Biochemist: How does a binder cover exposed hydrophobic side chains while also satisfying the lysines, histidines and backbone groups around them? That is the problem at this site on SsrA-binding protein from the PVC group.

The target sequence is: MADILNNSKARRDYHILDTFEAGIVLHGTEVKALRAGRGQLSDSFARVENEEVWLYNTHIDEYTFGNIQNHQPKAPRKLLLHKSEIRKLFDLASVKGNAIVPLSFYWKNGKVKVSLGVGKGKVEFDKREDIKKRDSDREIKRATMHHAKGK

The starting minibinder, 71 residues long, is: GKIIRVFRNEAGRPVIYIDENGQAHLPKEFSDEVDQRKDKNGRPLWDLYYSLQQDDATPASVRRFVAALDQ

Here is the predicted structure of the unmutated complex.
């Protein structure tokens, strides 16, 4: 099995509490684009709606045939999970501070699969919160710069 | 979206609808059965249904799923 897309931002921003394997409903042009690795998960999230799970803000590049029969790159996409898993996701996501985020897309048995994580946000690492809370505190900047310099 | 093709079981009931984008839809009346049941070989019906949900769904694969559900 090989990864197609990975969401390192989600793993930085969340403590991952649980993971689920999900199917995903895709158009053929989306599958072809993913075979070339052309997509992004960094701002993606999922929601439980009417006992279904929907993936939002996932970008899958247009396939380069270049006509109007292509897919919409950021279209919402239905995820396929067992009903018991959907109920568990709903319960976990109902906890304040929890979100459902895609961790990766990968190939399994010739089909695209999604690794979903339920994550609790890392409040103390939120850069917007750091800026708001700081009246010129260089300690926060140093900690943030330390992680950035590690790149 | 707009339905362009219907696959029916032996009793004549619709089991898979194909929309204008080529996506396969399962009527809600079968969702619990597909979620929980296995075919004669012990294979979850869920796996057969899931395989229809990307562009590789062929008439043969749809008919195989419909036949498995009829078991």
């Amino acid at each position: 099995m090989a990864d197609i897309l990975n969401n390192s931002k989600a793993r930085r921003d969340y403590h991952i509490l649980d993971t689920f394997e999900a199917g995903i409903v895709l158009h053929g042009t989306e599958v072809k684009a993913l075979r070339a690795g052309r997509g992004q998960l960094s701002d993606s999230f999922a929601r439980v709606e009417n006992e279904e799970v929907w993936l939002y803000n996932t970008h899958i590049d247009e396939y380069t045939f270049g006509n109007i029969q292509n897919h919409q790159p950021k279209a919402p996409r239905k995820l396929l999970l067992h009903k018991s898993e959907i109920r568990k996701l709903f319960d976990l996501a109902s906890v304040k501070g929890n979100a459902i985020v895609p961790l990766s897309f990968y190939w399994k048995n010739g089909k695209v699969k999604v690794s979903l994580g339920v994550g609790k946000g890392k409040v103390e690492f939120d850069k917007r919160e750091d800026i708001k809370k700081r009246d010129s505190d260089r300690e926060i900047k140093r900690a943030t710069m330390h992680h950035a310099k590690g790149k | 979206g707009k339905i362009i093709r219907v696959f029916r079981n032996e009793a004549g009931r619709p089991v898979i609808y194909i929309d204008e984008n080529g996506q396969a839809h399962l009527p809600k009346e079968f969702s619990d059965e597909v979620d929980q049941r296995k075919d004669k070989n012990g294979r979850p019906l869920w796996d057969l249904y899931y395989s229809l949900q990307q562009d590789d769904a062929t008439p043969a694969s749809v008919r195989r799923f419909v036949a498995a559900l009829d078991q």

Structural biologist: All the structures and binding outcomes we discuss are computed, and none is measured. Each trial is compared with the reference, meaning the best design so far. At first that is the starting design, which meets the target mainly through two helices and the loop after the second.

Biochemist: Does the Asp35→Glu + Tyr50→Lys + Gln53→His + Asp56→Ser variant gain or lose predicted affinity?

Structural biologist: It loses a great deal of predicted affinity, so the reference stays. In the starting binder, Asp35 hydrogen-bonds to target His82 and Lys83, Tyr50 and Gln53 lie against target Leu80, and Asp56 pairs with target Lys111. The variant has no reliable bound structure. Adding positive charge near the target's lysines may hurt, but no single substitution can be blamed.

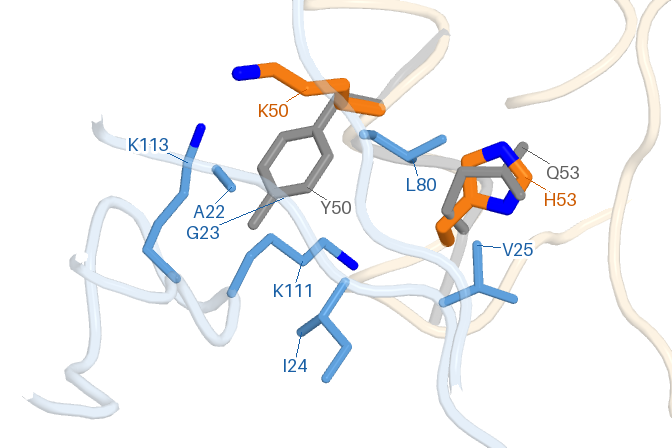
Tyr50→Lys and Gln53→His overlaid on the earlier pose near target Val25, Leu80 and Lys113, with old side chains gray, new ones orange and target residues blue. Each close-up shows one of several predicted models, with close polar atoms joined by dashes; the text counts only contacts that most of the models share.

Biochemist: Relative to the reference, would Asn21→Asp + Gln23→Phe + Pro27→Tyr + Trp46→Phe be expected to raise or lower binding?

Structural biologist: Raise it greatly, by prediction, and this becomes the reference. On the binder's third strand, Gln23 touched only target His27, whereas Phe23 also covers Val25 and Leu26. In its second helix, Phe46 keeps tryptophan's contacts with target Leu80, Leu81 and His82. In its loops, Asp21 still meets target His27, and position 27 still makes no lasting contact. Wider nonpolar coverage by Phe23 is a plausible contributor, though this trial doesn't isolate it.

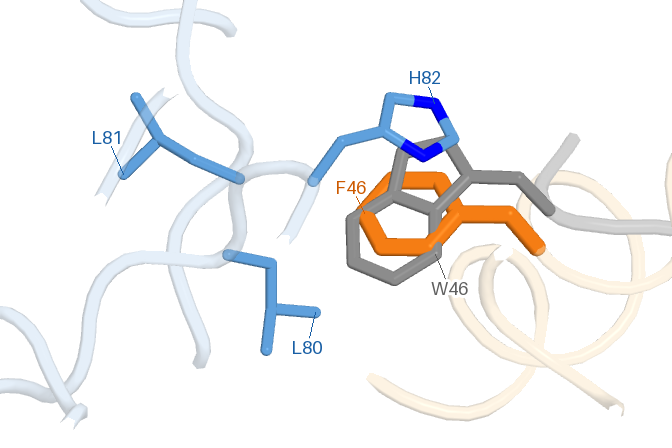
Trp46→Phe beside target Leu80, Leu81 and His82.

Biochemist: What's the verdict on Tyr50→Asp?

Structural biologist: Neutral. Predicted binding is about the same, and the reference keeps tyrosine. From the second helix, that residue rests against target Gly23, Leu80, Lys111 and Lys113 and hydrogen-bonds to the Val112 backbone. Aspartate keeps the Leu80 contact and forms a salt bridge with Lys113, which seems to offset what it gives up.

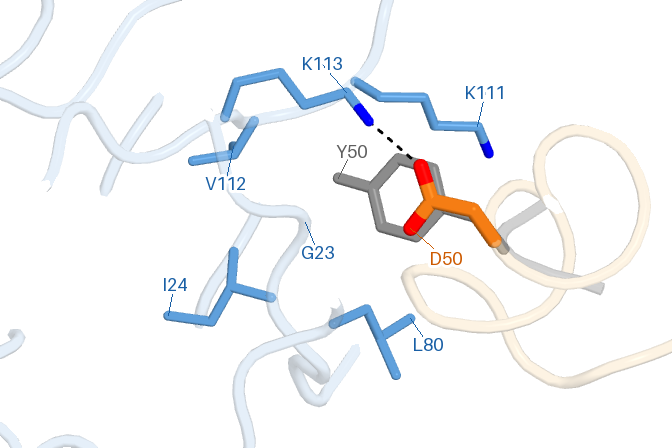
Tyr50→Asp among target Gly23, Leu80, Lys111, Val112 and Lys113.

Biochemist: If you tried Tyr50→Glu, what would you anticipate?

Structural biologist: An improvement in predicted binding, and it is carried forward. Glutamate also pairs with target Lys113, but stays packed against Gly23 and Lys113 as well as Leu80. Its extra methylene probably lets it supply the charge while preserving more of tyrosine's coverage than aspartate does.

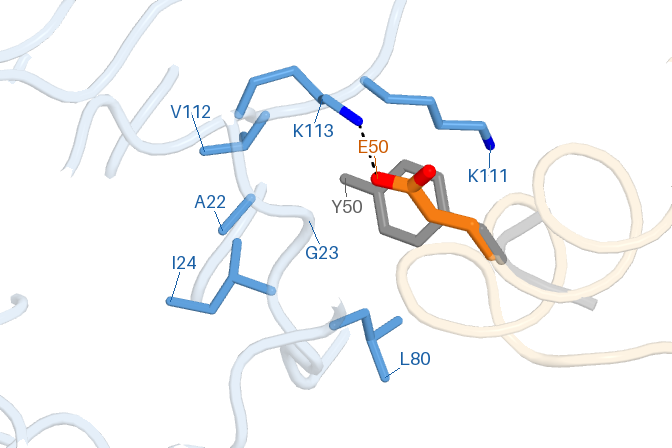
Tyr50→Glu among target Gly23, Leu80 and Lys113.

Biochemist: Does Asp21→Ser + Phe23→Tyr + Phe46→Glu + Glu50→Gln gain or lose modelled affinity against that reference?

Structural biologist: It loses heavily in the prediction and is set aside. No dependable pose emerges, so I can only reason from the old contacts. Binder Glu46 would bring a charge against target Leu80 and Leu81, where shedding water is costly, and neutral Gln50 cannot keep the salt bridge to target Lys113.

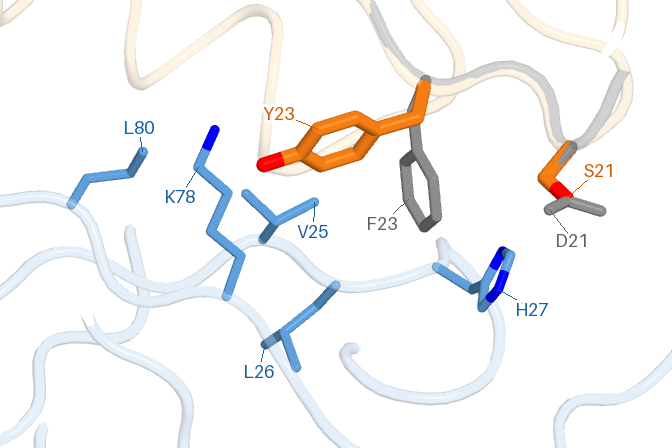
Phe23→Tyr and Asp21→Ser overlaid on the earlier pose, near target Val25, Leu26 and His27.

Biochemist: Would Asp21→Glu + Phe23→Asp + Asp35→Asn + Glu50→Lys be expected to raise or lower binding?

Structural biologist: Lower it, most likely by a lot, so the reference stands. The variant cannot be placed with confidence. It removes the ring covering target Val25 through His27, neutralizes the binder's Asp35, and puts a positive charge opposite target Lys113. Any of these could contribute.

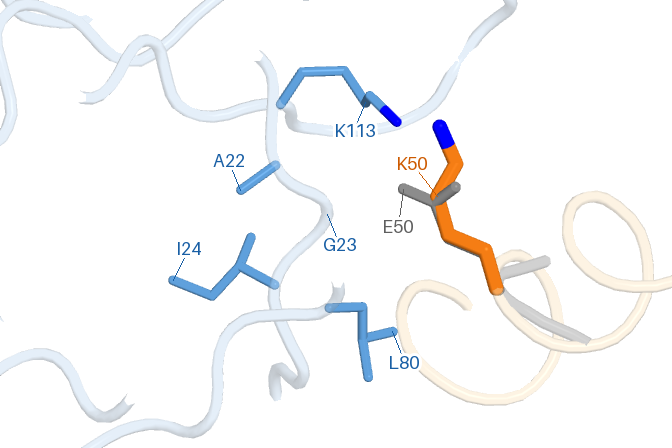
Glu50→Lys overlaid on the earlier pose, near target Gly23, Leu80 and Lys113.

Biochemist: What's the verdict on Ser31→Asp + Ser51→Lys?

Structural biologist: Unfavourable, with far weaker predicted binding, so both serines stay. Ser31, in the binder's first helix, hydrogen-bonds to target Lys83, while Ser51, in the second, bonds through its backbone to target Lys111. A new lysine might repel Lys111, yet an aspartate near Lys83 looks reasonable. Without a trustworthy pose, the contacts don't settle the cause.

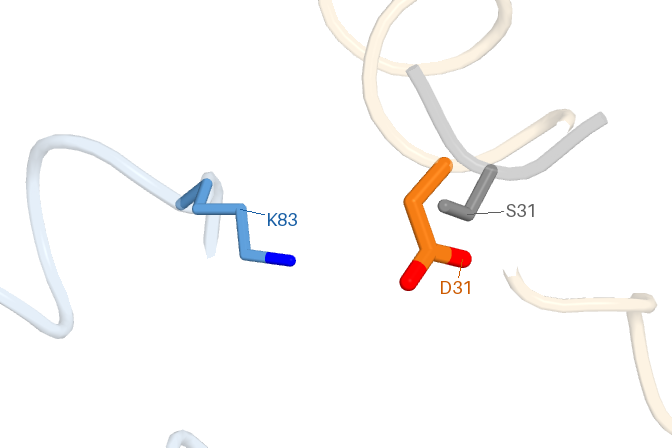
Ser31→Asp beside target Lys83.

Biochemist: What outcome would you anticipate from Asp55→Gly + Asp56→Ser?

Structural biologist: An improvement in computed binding, making this the reference. In this binder loop, Asp55 by now holds the salt bridge to target Lys111, and Asp56 grazes target Gly28. Afterwards, Gly55 only brushes target Leu26 and Gly28, Ser56 has no persistent partner, and binder Gln54 loses its contact with target Lys111. Those losses don't explain the gain. Perhaps glycine relaxes the loop, or removing adjacent negative charges helps.

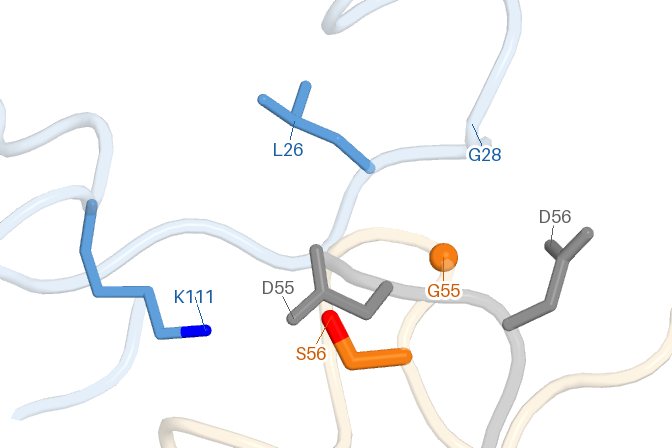
Asp55→Gly and Asp56→Ser near target Leu26, Gly28 and Lys111.

Biochemist: Does the Asp32→His + Asp35→Gly + Glu50→Val + Ser56→Lys variant gain or lose computed affinity?

Structural biologist: It loses much of its predicted affinity and is dropped. In the reference, Asp32 pairs with target Lys83, Asp35 hydrogen-bonds to target His82 and Lys83, and Glu50 pairs with target Lys113. Removing those carboxylates while adding a lysine probably spoils the match to a basic surface, although the variant's placement is uncertain.

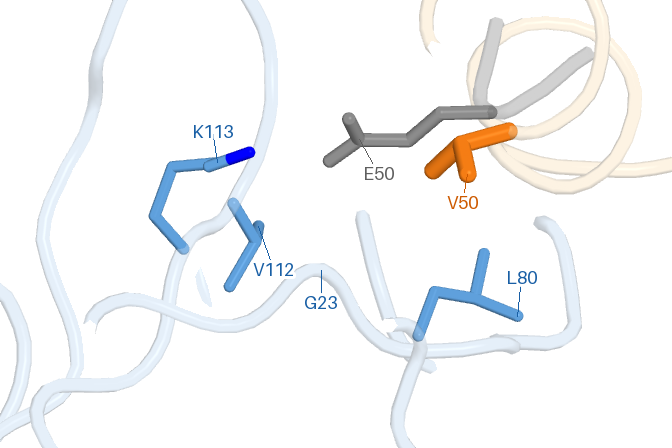
Glu50→Val overlaid on the earlier pose, near target Leu80 and Lys113.

Biochemist: Would Asp21→Glu be expected to raise or lower binding?

Structural biologist: Neither; it leaves predicted binding essentially unchanged, and Asp21 stays. Aspartate only skims target His27, while the longer glutamate settles against it. That extra contact from a binder loop apparently counts for little.

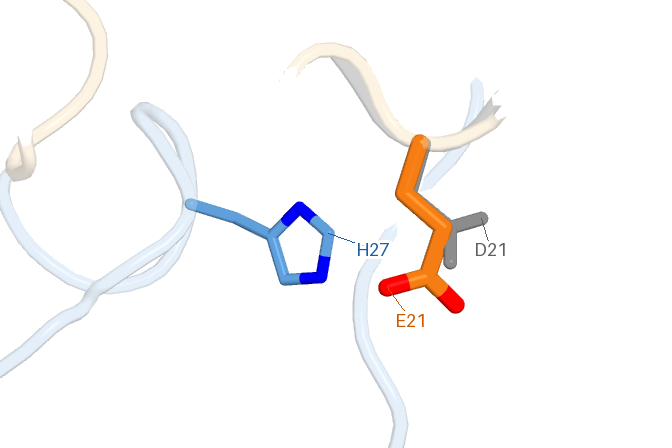
Asp21→Glu beside target His27.

Biochemist: And the verdict on Phe46→Gln?

Structural biologist: Unfavourable, with much weaker modelled binding, so phenylalanine is retained. Its ring lies across target Leu80, Leu81 and His82, whereas glutamine reaches only His82. Binder Glu50 also stops packing against target Lys113. A polar amide appears to be a poor replacement for a broad hydrophobic face over those leucines.

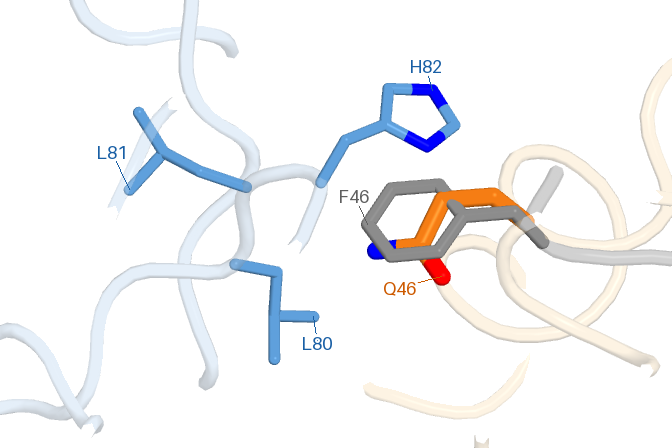
Phe46→Gln beside target Leu80, Leu81 and His82.

Biochemist: If you tried Gln53→Tyr, what would you expect?

Structural biologist: A steep decline in predicted binding, leaving the reference as it is. Gln53, in the binder's second helix, fits against target Val25 and Leu80 and makes a backbone-to-backbone hydrogen bond with target Leu26. The tyrosine variant has no convincing pose. Its rigid ring may be too bulky to let the backbones approach.

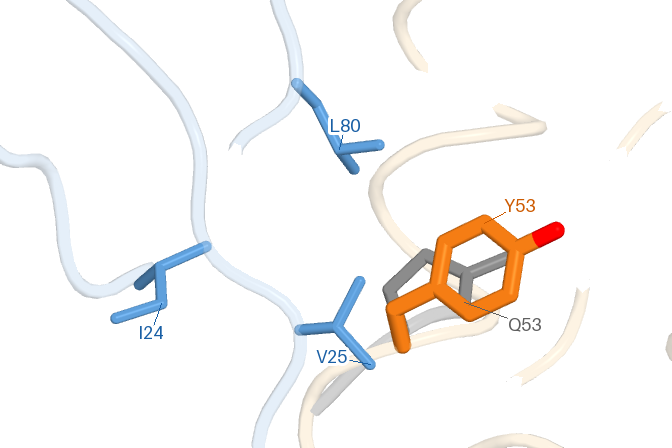
Gln53→Tyr near target Ile24, Val25 and Leu80.

Biochemist: Does Asp35→Val + Phe46→Tyr gain or lose modelled affinity?

Structural biologist: It is predicted to lose a great deal, and neither substitution is kept. Valine cannot make aspartate's side-chain hydrogen bonds to target His82 and the Lys83 backbone, while tyrosine adds a hydroxyl near target Leu80 and Leu81. The bound arrangement is unresolved, and the two effects can't be separated.

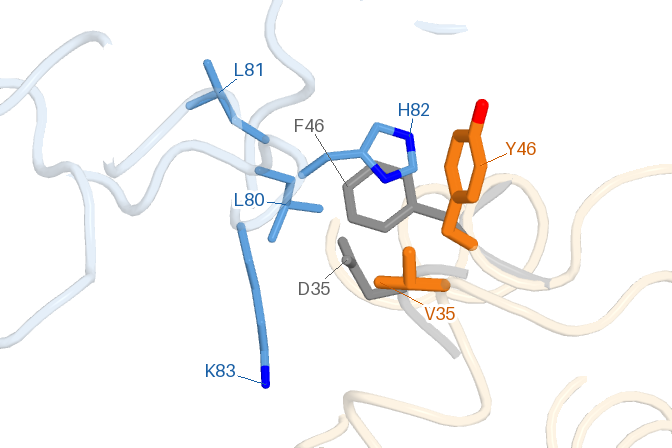
Phe46→Tyr and Asp35→Val overlaid on the earlier pose, near target Leu80, Leu81, His82 and Lys83.

Biochemist: Relative to the reference, would Ile4→Val + Phe23→Leu + Phe46→Gln + Glu50→Val be predicted to raise or lower binding?

Structural biologist: Lower it sharply, most likely, so the reference holds. Ile4, on the binder's first strand, has no stable target contact, but the other substitutions remove two interface rings and the charge facing target Lys113. No reliable pose results. Phe46→Gln is very damaging alone and could suffice, so this says little about the others.

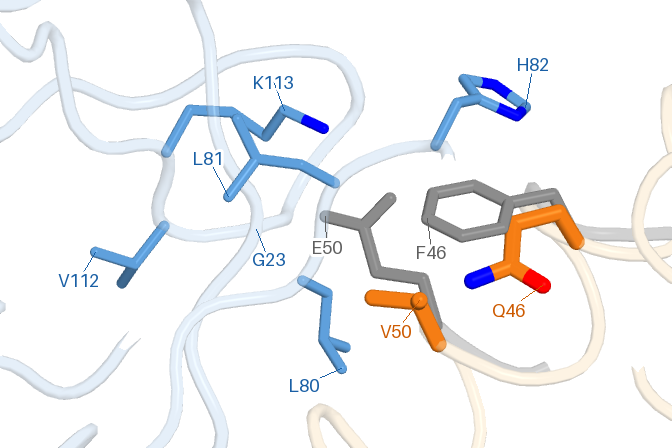
Glu50→Val and Phe46→Gln overlaid on the earlier pose, near target Leu80, Leu81, His82 and Lys113.

Biochemist: What's the verdict on Phe23→Asn?

Structural biologist: Unfavourable, with weaker predicted binding, so Phe23 stays. Asparagine makes only glancing contact with target Val25, Leu26 and His27, which the ring covered. Binder Gln53 loses its backbone bond to target Leu26, and Glu50 its packing against target Lys113. New contacts form, from binder Tyr49 to target Leu80 and from binder Gln54 to target Val31 and Lys111, but apparently don't compensate. The ring may help seat the rest of the interface.

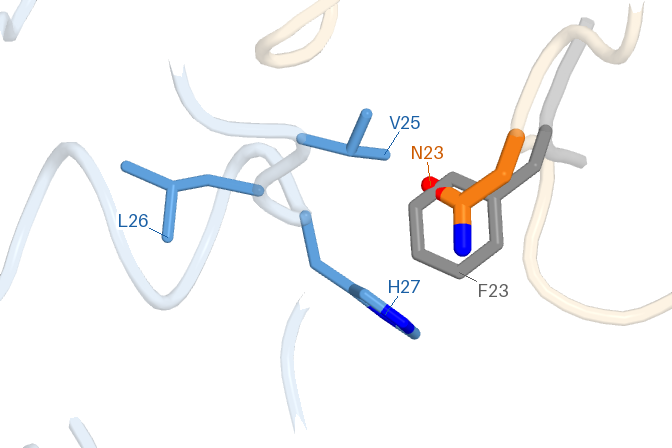
Phe23→Asn beside target Val25, Leu26 and His27.

Biochemist: What would you anticipate from Phe46→Thr + Gln53→Asp?

Structural biologist: A large decline in computed binding, and the pair is not adopted. With no credible pose, I can only infer that threonine is too small to replace the ring over target Leu80 and Leu81, or that aspartate brings an unwelcome charge beside target Val25 and Leu80.

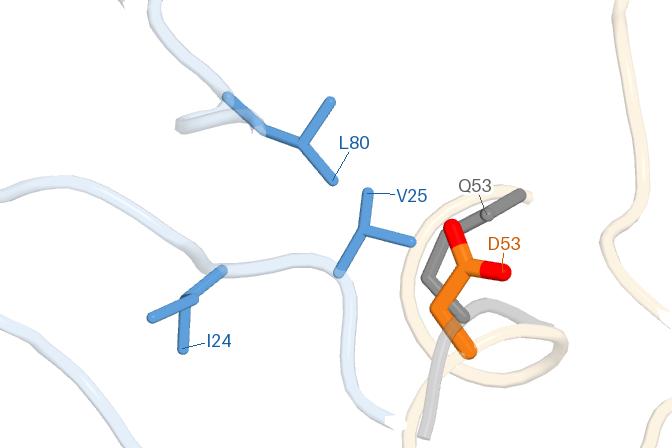
Gln53→Asp overlaid on the earlier pose, near target Ile24, Val25 and Leu80.

Biochemist: Which design is best overall?

Structural biologist: The one carrying Asn21→Asp + Gln23→Phe + Pro27→Tyr + Trp46→Phe + Tyr50→Glu + Asp55→Gly + Asp56→Ser. It is predicted to bind far better than the start, and its interface is modelled with confidence.

Its sequence is: GKIIRVFRNEAGRPVIYIDEDGFAHLYKEFSDEVDQRKDKNGRPLFDLYESLQQGSATPASVRRFVAALDQ

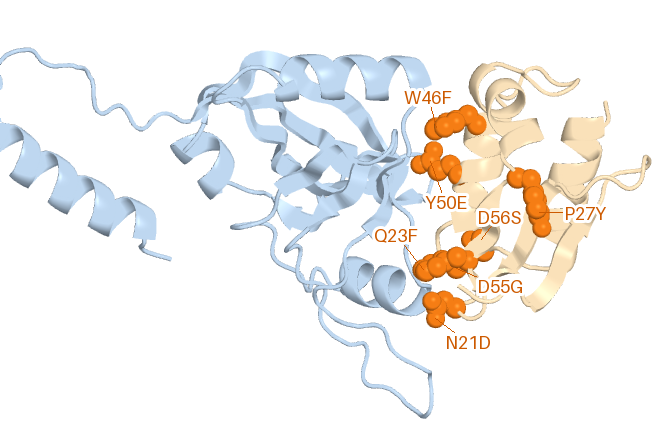
The whole final complex, with the target pale blue, the binder pale orange and side chains that differ from the start as orange spheres.

Biochemist: So what does this target want from a binder?

Structural biologist: The predictions favour hydrophobic packing bordered by well-placed acids. Phenylalanine suits binder position 23, over target Val25 through His27, and position 46, over target Leu80 through His82. At binder position 50, glutamate does better than tyrosine or aspartate, apparently by combining packing with a salt bridge to target Lys113.

The favoured design also keeps Ser31, Asp32 and Asp35 facing the target's His82 and Lys83 region, though none is varied alone. Its Gln53 bonds backbone to backbone with target Leu26, and its Gln54 reaches the backbone of target Ile24 and Val112. Acids aren't needed everywhere: the binder's loop does better with Gly55 and Ser56 than with two aspartates.

The predictions argue most directly against polar amides at binder positions 23 and 46, and against tyrosine at 53. Less directly, since those substitutions come in groups, they argue against stripping the helices of their interface acids or adding lysines opposite the target's own.